The starting design is an antibody Fv modelled against a metal-sulfur cluster assembly factor from Verrucomicrobiota, possibly a single domain of that protein. None of these binders has been made or assayed, and every structure and binding effect is a prediction.

Target: MIREEALWEALRRVVDPELGCNIVDLGLVYELECREDRVRVHMTTTNPGCPLEGVLVAGAQQALLSVPGVTEAEVIVVHDPPWHPGLVRPEGWSDLHARD

Starting design: VH: DVQLQESGPSLVKPSQTLSLTCSVTGDSVSRGFWSWIRKFPGNRLEYMGFVGYDGNTDYNPSLKSRISITRDTSKNQYYLDLNSVTTEDTATYYCANLLTFYWGQGTLVTVSA VL: DIVLTQSPATLSVTPGNSVSLSCRASQSVSKYLHWYQQKSHESPRLLIKYASERASGIPSRFSGSGSGTDFTLSINSVETEDFGMYFCQQFFQLPYTFGGGTKLEIK

In silico complex, binder last:
Amino acid sequence: MIREEALWEALRRVVDPELGCNIVDLGLVYELECREDRVRVHMTTTNPGCPLEGVLVAGAQQALLSVPGVTEAEVIVVHDPPWHPGLVRPEGWSDLHARD
Amino acid sequence: DVQLQESGPSLVKPSQTLSLTCSVTGDSVSRGFWSWIRKFPGNRLEYMGFVGYDGNTDYNPSLKSRISITRDTSKNQYYLDLNSVTTEDTATYYCANLLTFYWGQGTLVTVSA
Amino acid sequence: DIVLTQSPATLSVTPGNSVSLSCRASQSVSKYLHWYQQKSHESPRLLIKYASERASGIPSRFSGSGSGTDFTLSINSVETEDFGMYFCQQFFQLPYTFGGGTKLEIK
């Protein structure tokens, strides 16, 4: 049985290389679905057309596949609604302030 | 501790501009996002907009081009200007940081001839 | 705009009983929904963030659940200090929107 919390923990290991904060705390993960052994994630980037999109998608996919019981992981990039900084968790905001 | 406090007139005439100040202590308006929210008679809350650390703004489309939110980092204040008010703009106005969840105590503004 | 519909509009309860307050969104807001409490003459107080995470200092009798379009705030064993207004707020999409509120009052 796949624990949803383990999926979220795995996604928190994926760090945006420009901002130095994980994609969960940045509010980049819009949806997480788990059905049997398949996982689907809808995520975004802080800017459409971000050149690092592929790195984030690959990182997210690998993180999900590392969770015991996951055999398939699909990461879908969406830009509706557009990301905005209000999605950043307080923990992520502290990381952003530390880099400023 | 962080405190936000609204100040400004309690009575404004129709067609005039409503101008409010939020004074912030314990945090800096040069960081984060600083919002205005209003509560109408009947307990309906409306997000009006914010000004961000970089000076960028977001405004509720329901207010169209009537709203302006600005800041003064040297005074650690941010401001609301709402143009062409009508009696329907009568509300309690709050300044708030919706990332840290600090709110001012609110100030009632009545729009009346 | 995303419309949040809260029900019931008023909820009368005897202290000690448990209640559930509903917030329904017109489209998915994922888990990006907050719950606030507002008592007379006070500013809103955050209770639950991200649909289910209790804010610092909030008693464990408060809990939140749901995602997508259907959200619930539960209060186990209501105390007299819990009476007041309760609002949900989505922050998934700008502009942020609030529900119409549920008034919790003594029966």

Numbering runs sequentially along each chain. The prefixes H: and L: mark the binder's heavy and light chains, and residues without a prefix belong to the target.

The heavy chain faces a helical part of the target. H:Phe33, H:Tyr53 and H:Leu99 gather around Trp93, while H:Arg31 lies against His97. The light chain covers the neighbouring surface. Its CDR-L1 hydrogen-bonds to the backbone of Val29 and Tyr30, its CDR-L2 meets Arg89, and its CDR-L3 spreads over Tyr30, Pro81, His84 and Leu87.

Each variant is compared with the reference, the best design up to that point, which is initially the starting design.

## Position H:99, leucine to tyrosine

With H:p.Leu99Tyr, predicted affinity is far lower. The leucine, in CDR-H3, rests against Gly86 and Trp93, and the variant cannot be placed on the target with confidence. Glycine lets a partner come close to the backbone, so this space may be too tight for a long, rigid aromatic side chain.

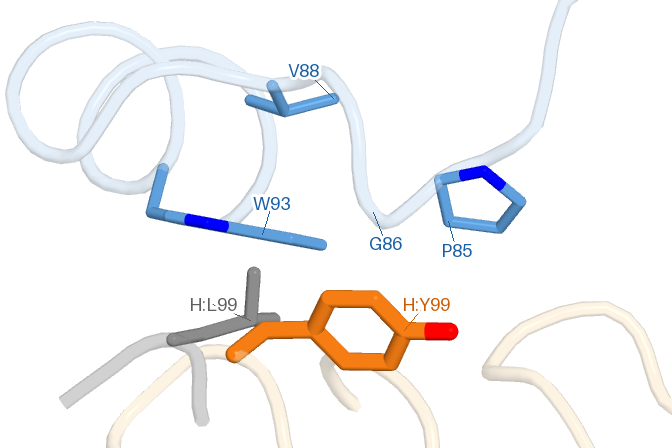
H:p.Leu99Tyr near Pro85, Gly86, Val88 and Trp93, with the old side chain in gray, the new one in orange and target residues in blue. These views use one predicted model apiece and draw its polar contacts as dashes; the text follows the consensus of the predictions, so the two can differ.

## Position L:92, phenylalanine to tyrosine

L:p.Phe92Tyr gives a much poorer predicted binder. In CDR-L3, the phenylalanine ring lies against Tyr30 and Pro81, but no reliable binding geometry emerges for the tyrosine variant. The swap adds only a hydroxyl, which suggests that the site lacks either room or a hydrogen-bond partner for a polar tip.

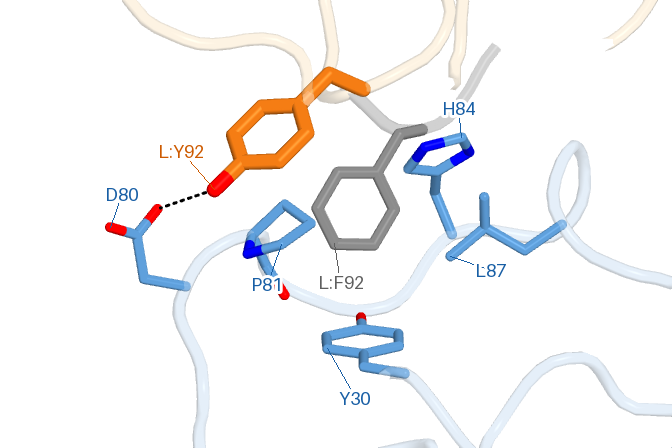
L:p.Phe92Tyr among target residues Tyr30, Asp80, Pro81, His84 and Leu87.

## Position H:33, phenylalanine to tyrosine

H:p.Phe33Tyr leaves predicted affinity essentially unchanged. Either ring at this CDR-H1 position touches Pro85 and Trp93. The hydroxyl that is so costly at L:92 seems to be accommodated here without adding anything useful, and the reference keeps its phenylalanine.

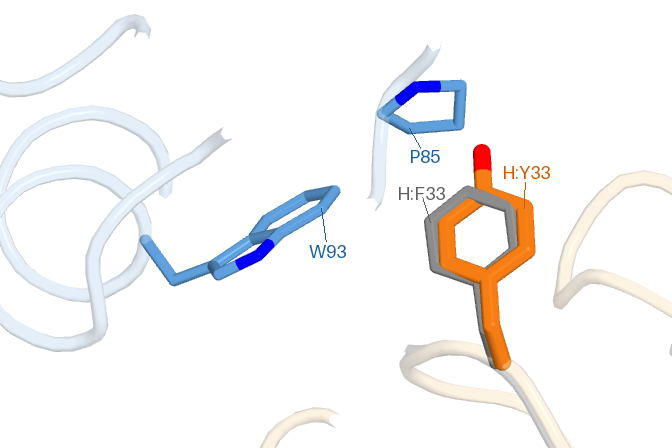
H:p.Phe33Tyr beside target residues Pro85 and Trp93.

## Position H:31, arginine to tyrosine

The H:p.Arg31Tyr variant is predicted to bind far more weakly. The CDR-H1 arginine lies along His97, and with tyrosine the modelled complex becomes uncertain. Tyrosine can stack with histidine in principle, so the original contact does not readily explain the loss. Arginine's flexibility or charge may matter.

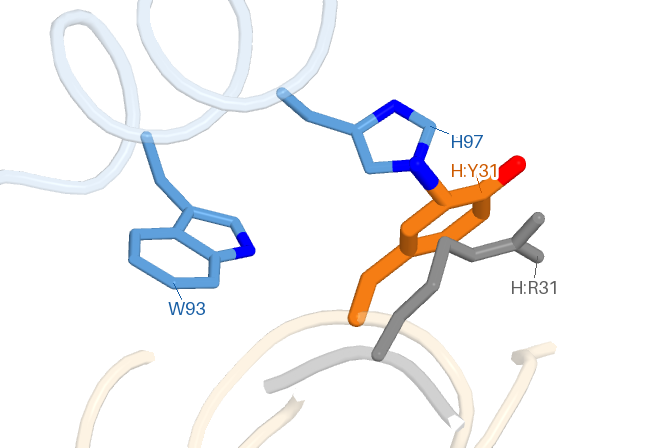
H:p.Arg31Tyr next to target residues Trp93 and His97.

## Position L:53, glutamate to methionine

By the score, L:p.Glu53Met is greatly inferior. The glutamate in CDR-L2 forms a salt bridge with Arg89, whereas the variant has no dependable placement. Methionine offers similar reach but no charge, so the likely cost is leaving the target's arginine without its acidic partner.

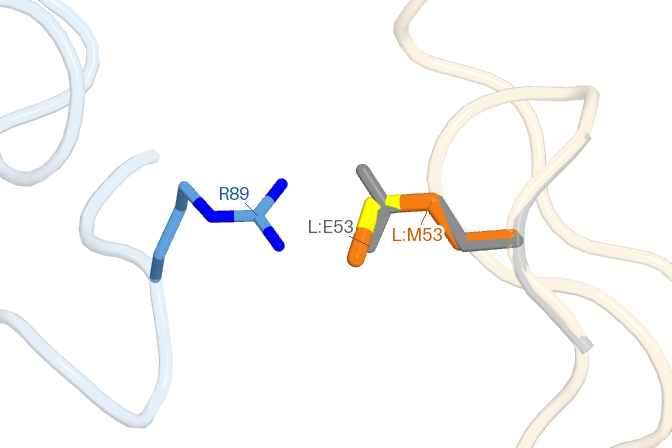
L:p.Glu53Met near Arg89, with the variant laid onto the reference pose.

## Position L:30, serine to aspartate

Predicted affinity is much lower after L:p.Ser30Asp. This CDR-L1 serine hydrogen-bonds to the backbone of Tyr30, and the aspartate variant finds no convincing way to sit on the target. A serine hydroxyl can donate a hydrogen bond, which a charged aspartate cannot. The swap may also bring negative charge unfavorably close to Glu31.

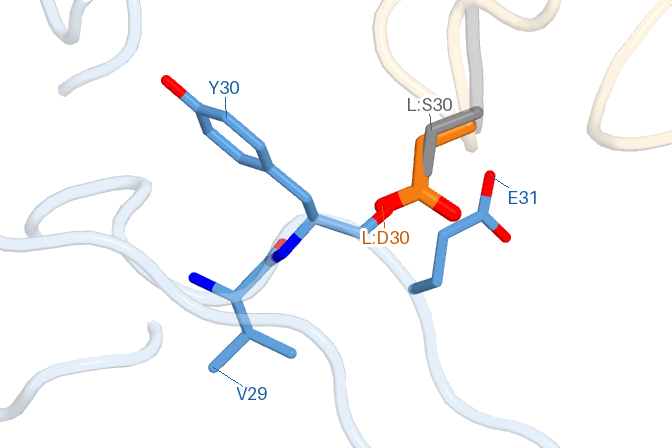
L:p.Ser30Asp near Val29, Tyr30 and Glu31, with the variant superimposed on the reference pose.

## Position L:94, leucine to arginine

L:p.Leu94Arg is a far poorer predicted binder than the reference. Leucine, in CDR-L3, provides a nonpolar surface against His84. The arginine variant's position is unresolved, but a longer, charged side chain is plausibly a poor substitute for that compact cover over the histidine ring.

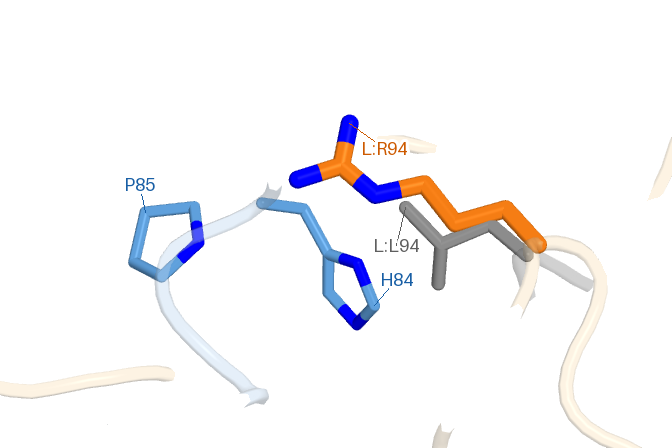
L:p.Leu94Arg beside His84 and Pro85, with the variant overlaid on the reference pose.

## Position L:91, phenylalanine to glutamate

The swap L:p.Phe91Glu yields a design predicted to bind much more weakly. This CDR-L3 residue hydrogen-bonds to His84 through its backbone and meets Leu87 with its ring. No trustworthy complex is obtained with glutamate. Because glutamate has the same backbone groups, the likelier problem is replacing a hydrophobic contact with a charge that is costly to bury.

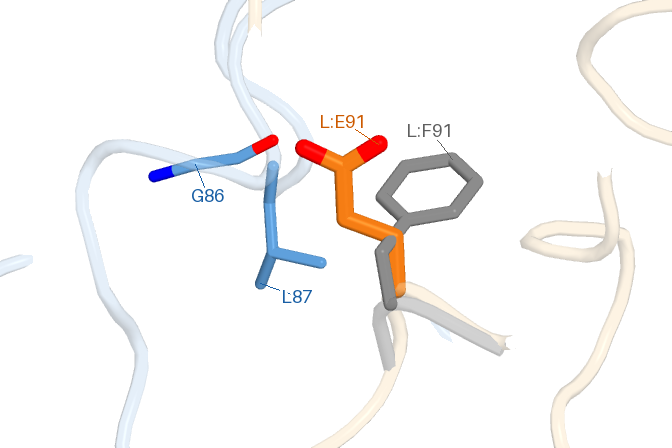
L:p.Phe91Glu near Gly86 and Leu87, with the variant placed in the reference pose.

## Position H:32, glycine to arginine

H:p.Gly32Arg is far inferior by the score. The CDR-H1 glycine only grazes Trp93 and His97, yet the variant cannot be docked with any certainty. Such light contact need not mean spare room. Arginine may crowd the target helix or disturb a loop shape that depends on glycine's backbone freedom.

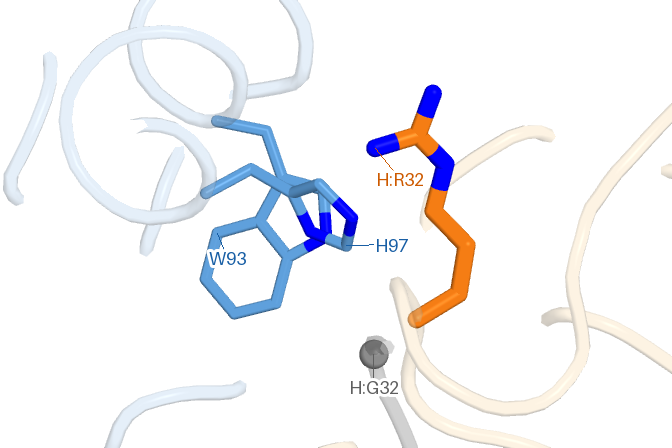
H:p.Gly32Arg near target residues Trp93 and His97.

## Position H:99, leucine to glutamine

With H:p.Leu99Gln, predicted affinity is higher. Glutamine keeps the contact with Trp93 and gives up the one leucine makes with Gly86, so the contacts alone do not explain the gain. Taken with the tyrosine result, it suggests that the position suits a slender, flexible side chain, whose amide may also be comfortable near the target backbone. This variant becomes the reference.

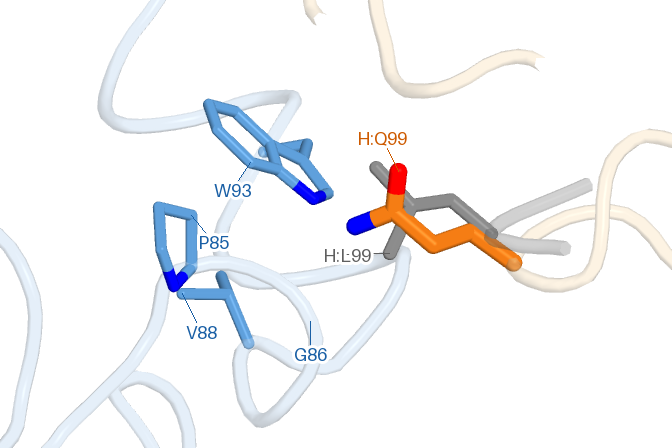
H:p.Leu99Gln among target residues Pro85, Gly86, Val88 and Trp93.

## Position H:56, asparagine to lysine

Adding H:p.Asn56Lys makes no appreciable difference to predicted affinity. Neither residue at this CDR-H2 position keeps up a contact with the target, so the new charge presumably has little to act on. The swap is not carried forward.

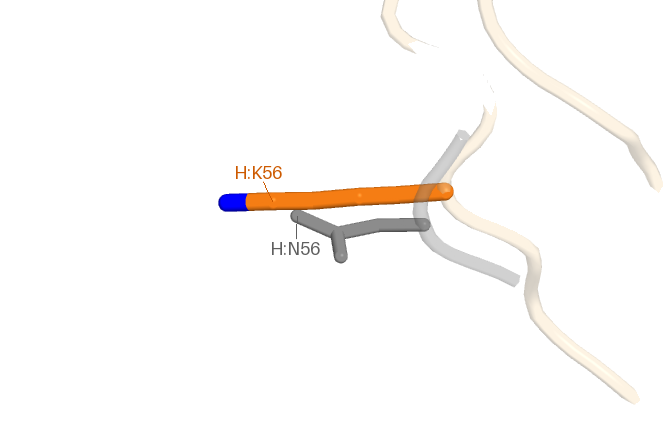
H:p.Asn56Lys, with no target residue close enough to be drawn.

## Position L:92, phenylalanine to histidine

L:p.Phe92His is predicted to bind far more weakly than the reference. It replaces the ring that meets Tyr30 and Pro81 with a smaller, more polar one, and the resulting model is unreliable. Tyrosine is also disfavored here, so aromatic character alone appears insufficient. Both substitutes introduce polar atoms at what looks like a hydrophobic contact.

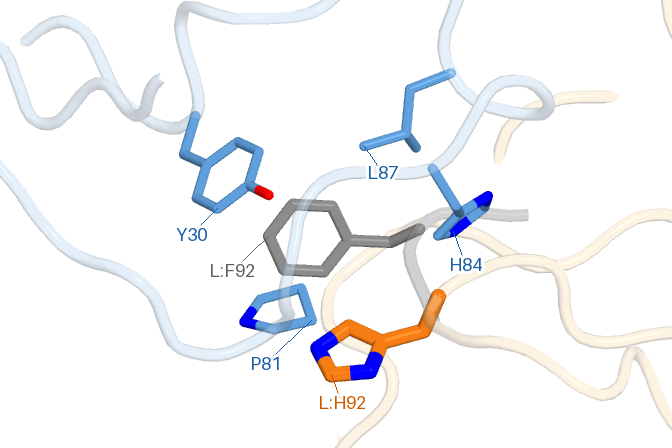
L:p.Phe92His with target residues Tyr30, Pro81, His84 and Leu87.

## Position L:32, tyrosine to arginine

L:p.Tyr32Arg gives a better predicted binder. The CDR-L1 tyrosine hydrogen-bonds to the backbone of Val29 and touches Leu87. Arginine preserves both interactions and also bonds to the backbone of Tyr30. Its guanidinium group can donate hydrogen bonds in several directions, which probably suits this run of backbone better than a lone hydroxyl does. The swap joins H:p.Leu99Gln in the reference.

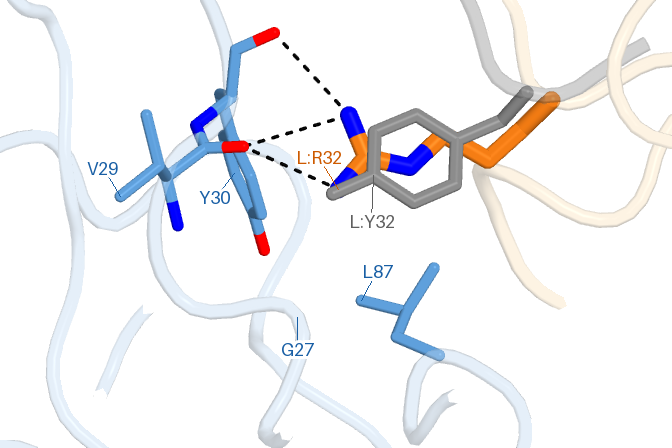
L:p.Tyr32Arg near target residues Gly27, Val29, Tyr30 and Leu87.

## Position H:33, phenylalanine to isoleucine

By the score, H:p.Phe33Ile is superior to the reference. Isoleucine stays against Pro85 but no longer reaches Trp93, and the surrounding interface shifts. The backbone of H:Gly32 now hydrogen-bonds to His97, H:Phe50 comes into contact with Pro85, and H:Gln99 bonds to the backbone of Val88. Meanwhile, L:Tyr96 loses its hydrogen bond to His84.

Phenylalanine and tyrosine perform alike here, so their shared bulk may hold the heavy chain slightly away from the target, while the smaller isoleucine lets its neighbours settle in. The swap is carried into the reference.

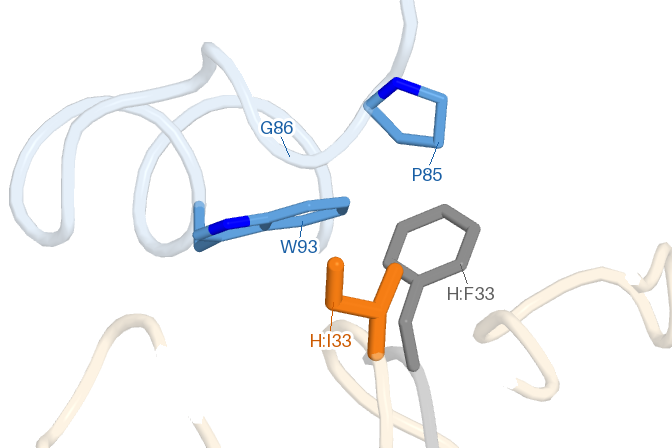
H:p.Phe33Ile beside target residues Pro85, Gly86 and Trp93.

## Position L:92, phenylalanine to aspartate

For L:p.Phe92Asp, predicted affinity is much lower. In the current reference, the phenylalanine touches Tyr30 and Pro81 and hydrogen-bonds to His84 through its backbone. Aspartate retains only the backbone bond. Hydrogen bonds also disappear elsewhere, from H:Gly32 to His97, from L:Ser30 to the Tyr30 backbone, and from L:Arg32 to the Val29 backbone.

Together with the tyrosine and histidine results, this suggests that a nonpolar ring here helps seat the wider interface. The phenylalanine stays.

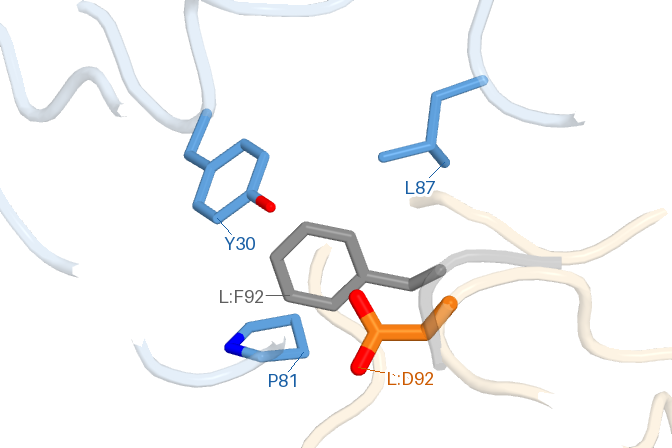
L:p.Phe92Asp near target residues Tyr30, Pro81 and Leu87.

## The resulting design

The best design overall carries H:p.Phe33Ile + H:p.Leu99Gln + L:p.Tyr32Arg. It is predicted to bind far more tightly than the starting design, and its interface is modelled with confidence. In this complex, H:Gln99 lies against Trp93 and hydrogen-bonds both to it and to the backbone of Pro85 and Val88.

Final design: VH: DVQLQESGPSLVKPSQTLSLTCSVTGDSVSRGIWSWIRKFPGNRLEYMGFVGYDGNTDYNPSLKSRISITRDTSKNQYYLDLNSVTTEDTATYYCANLQTFYWGQGTLVTVSA VL: DIVLTQSPATLSVTPGNSVSLSCRASQSVSKRLHWYQQKSHESPRLLIKYASERASGIPSRFSGSGSGTDFTLSINSVETEDFGMYFCQQFFQLPYTFGGGTKLEIK

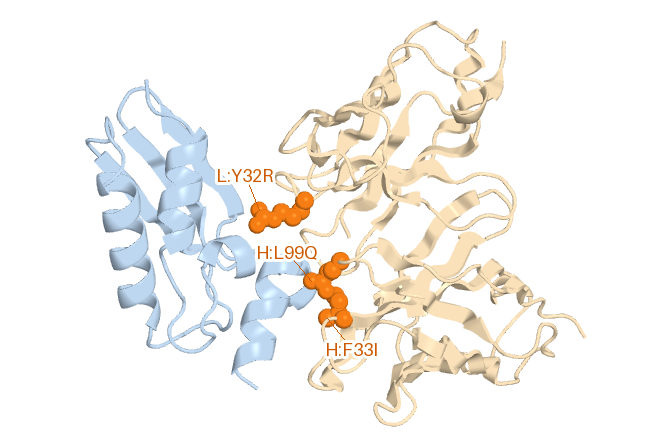
The whole final complex, with the target in pale blue, the binder in pale orange and the side chains that differ from the start as orange spheres.

## What the target wants

The predictions favor hydrophobic side chains in CDR-L3: phenylalanine at L:91 against Leu87, phenylalanine at L:92 against Tyr30 and Pro81, and leucine at L:94 against His84. They also favor polar groups with definite partners. Serine at L:30 and arginine at L:32 engage the backbone around Val29 and Tyr30, and glutamate at L:53 pairs with Arg89.

On the heavy chain, the preferred arrangement is a compact isoleucine at H:33 on Pro85 and a slender glutamine at H:99 between Trp93 and the nearby backbone. Arginine at H:31 and glycine at H:32 remain beside His97.

The changes to avoid, by these predictions, are added polarity at L:92, charge at L:91 or L:94, an acid at L:30, and loss of the acid at L:53. Tyrosine at H:31 or H:99 and arginine at H:32 are also strongly disfavored.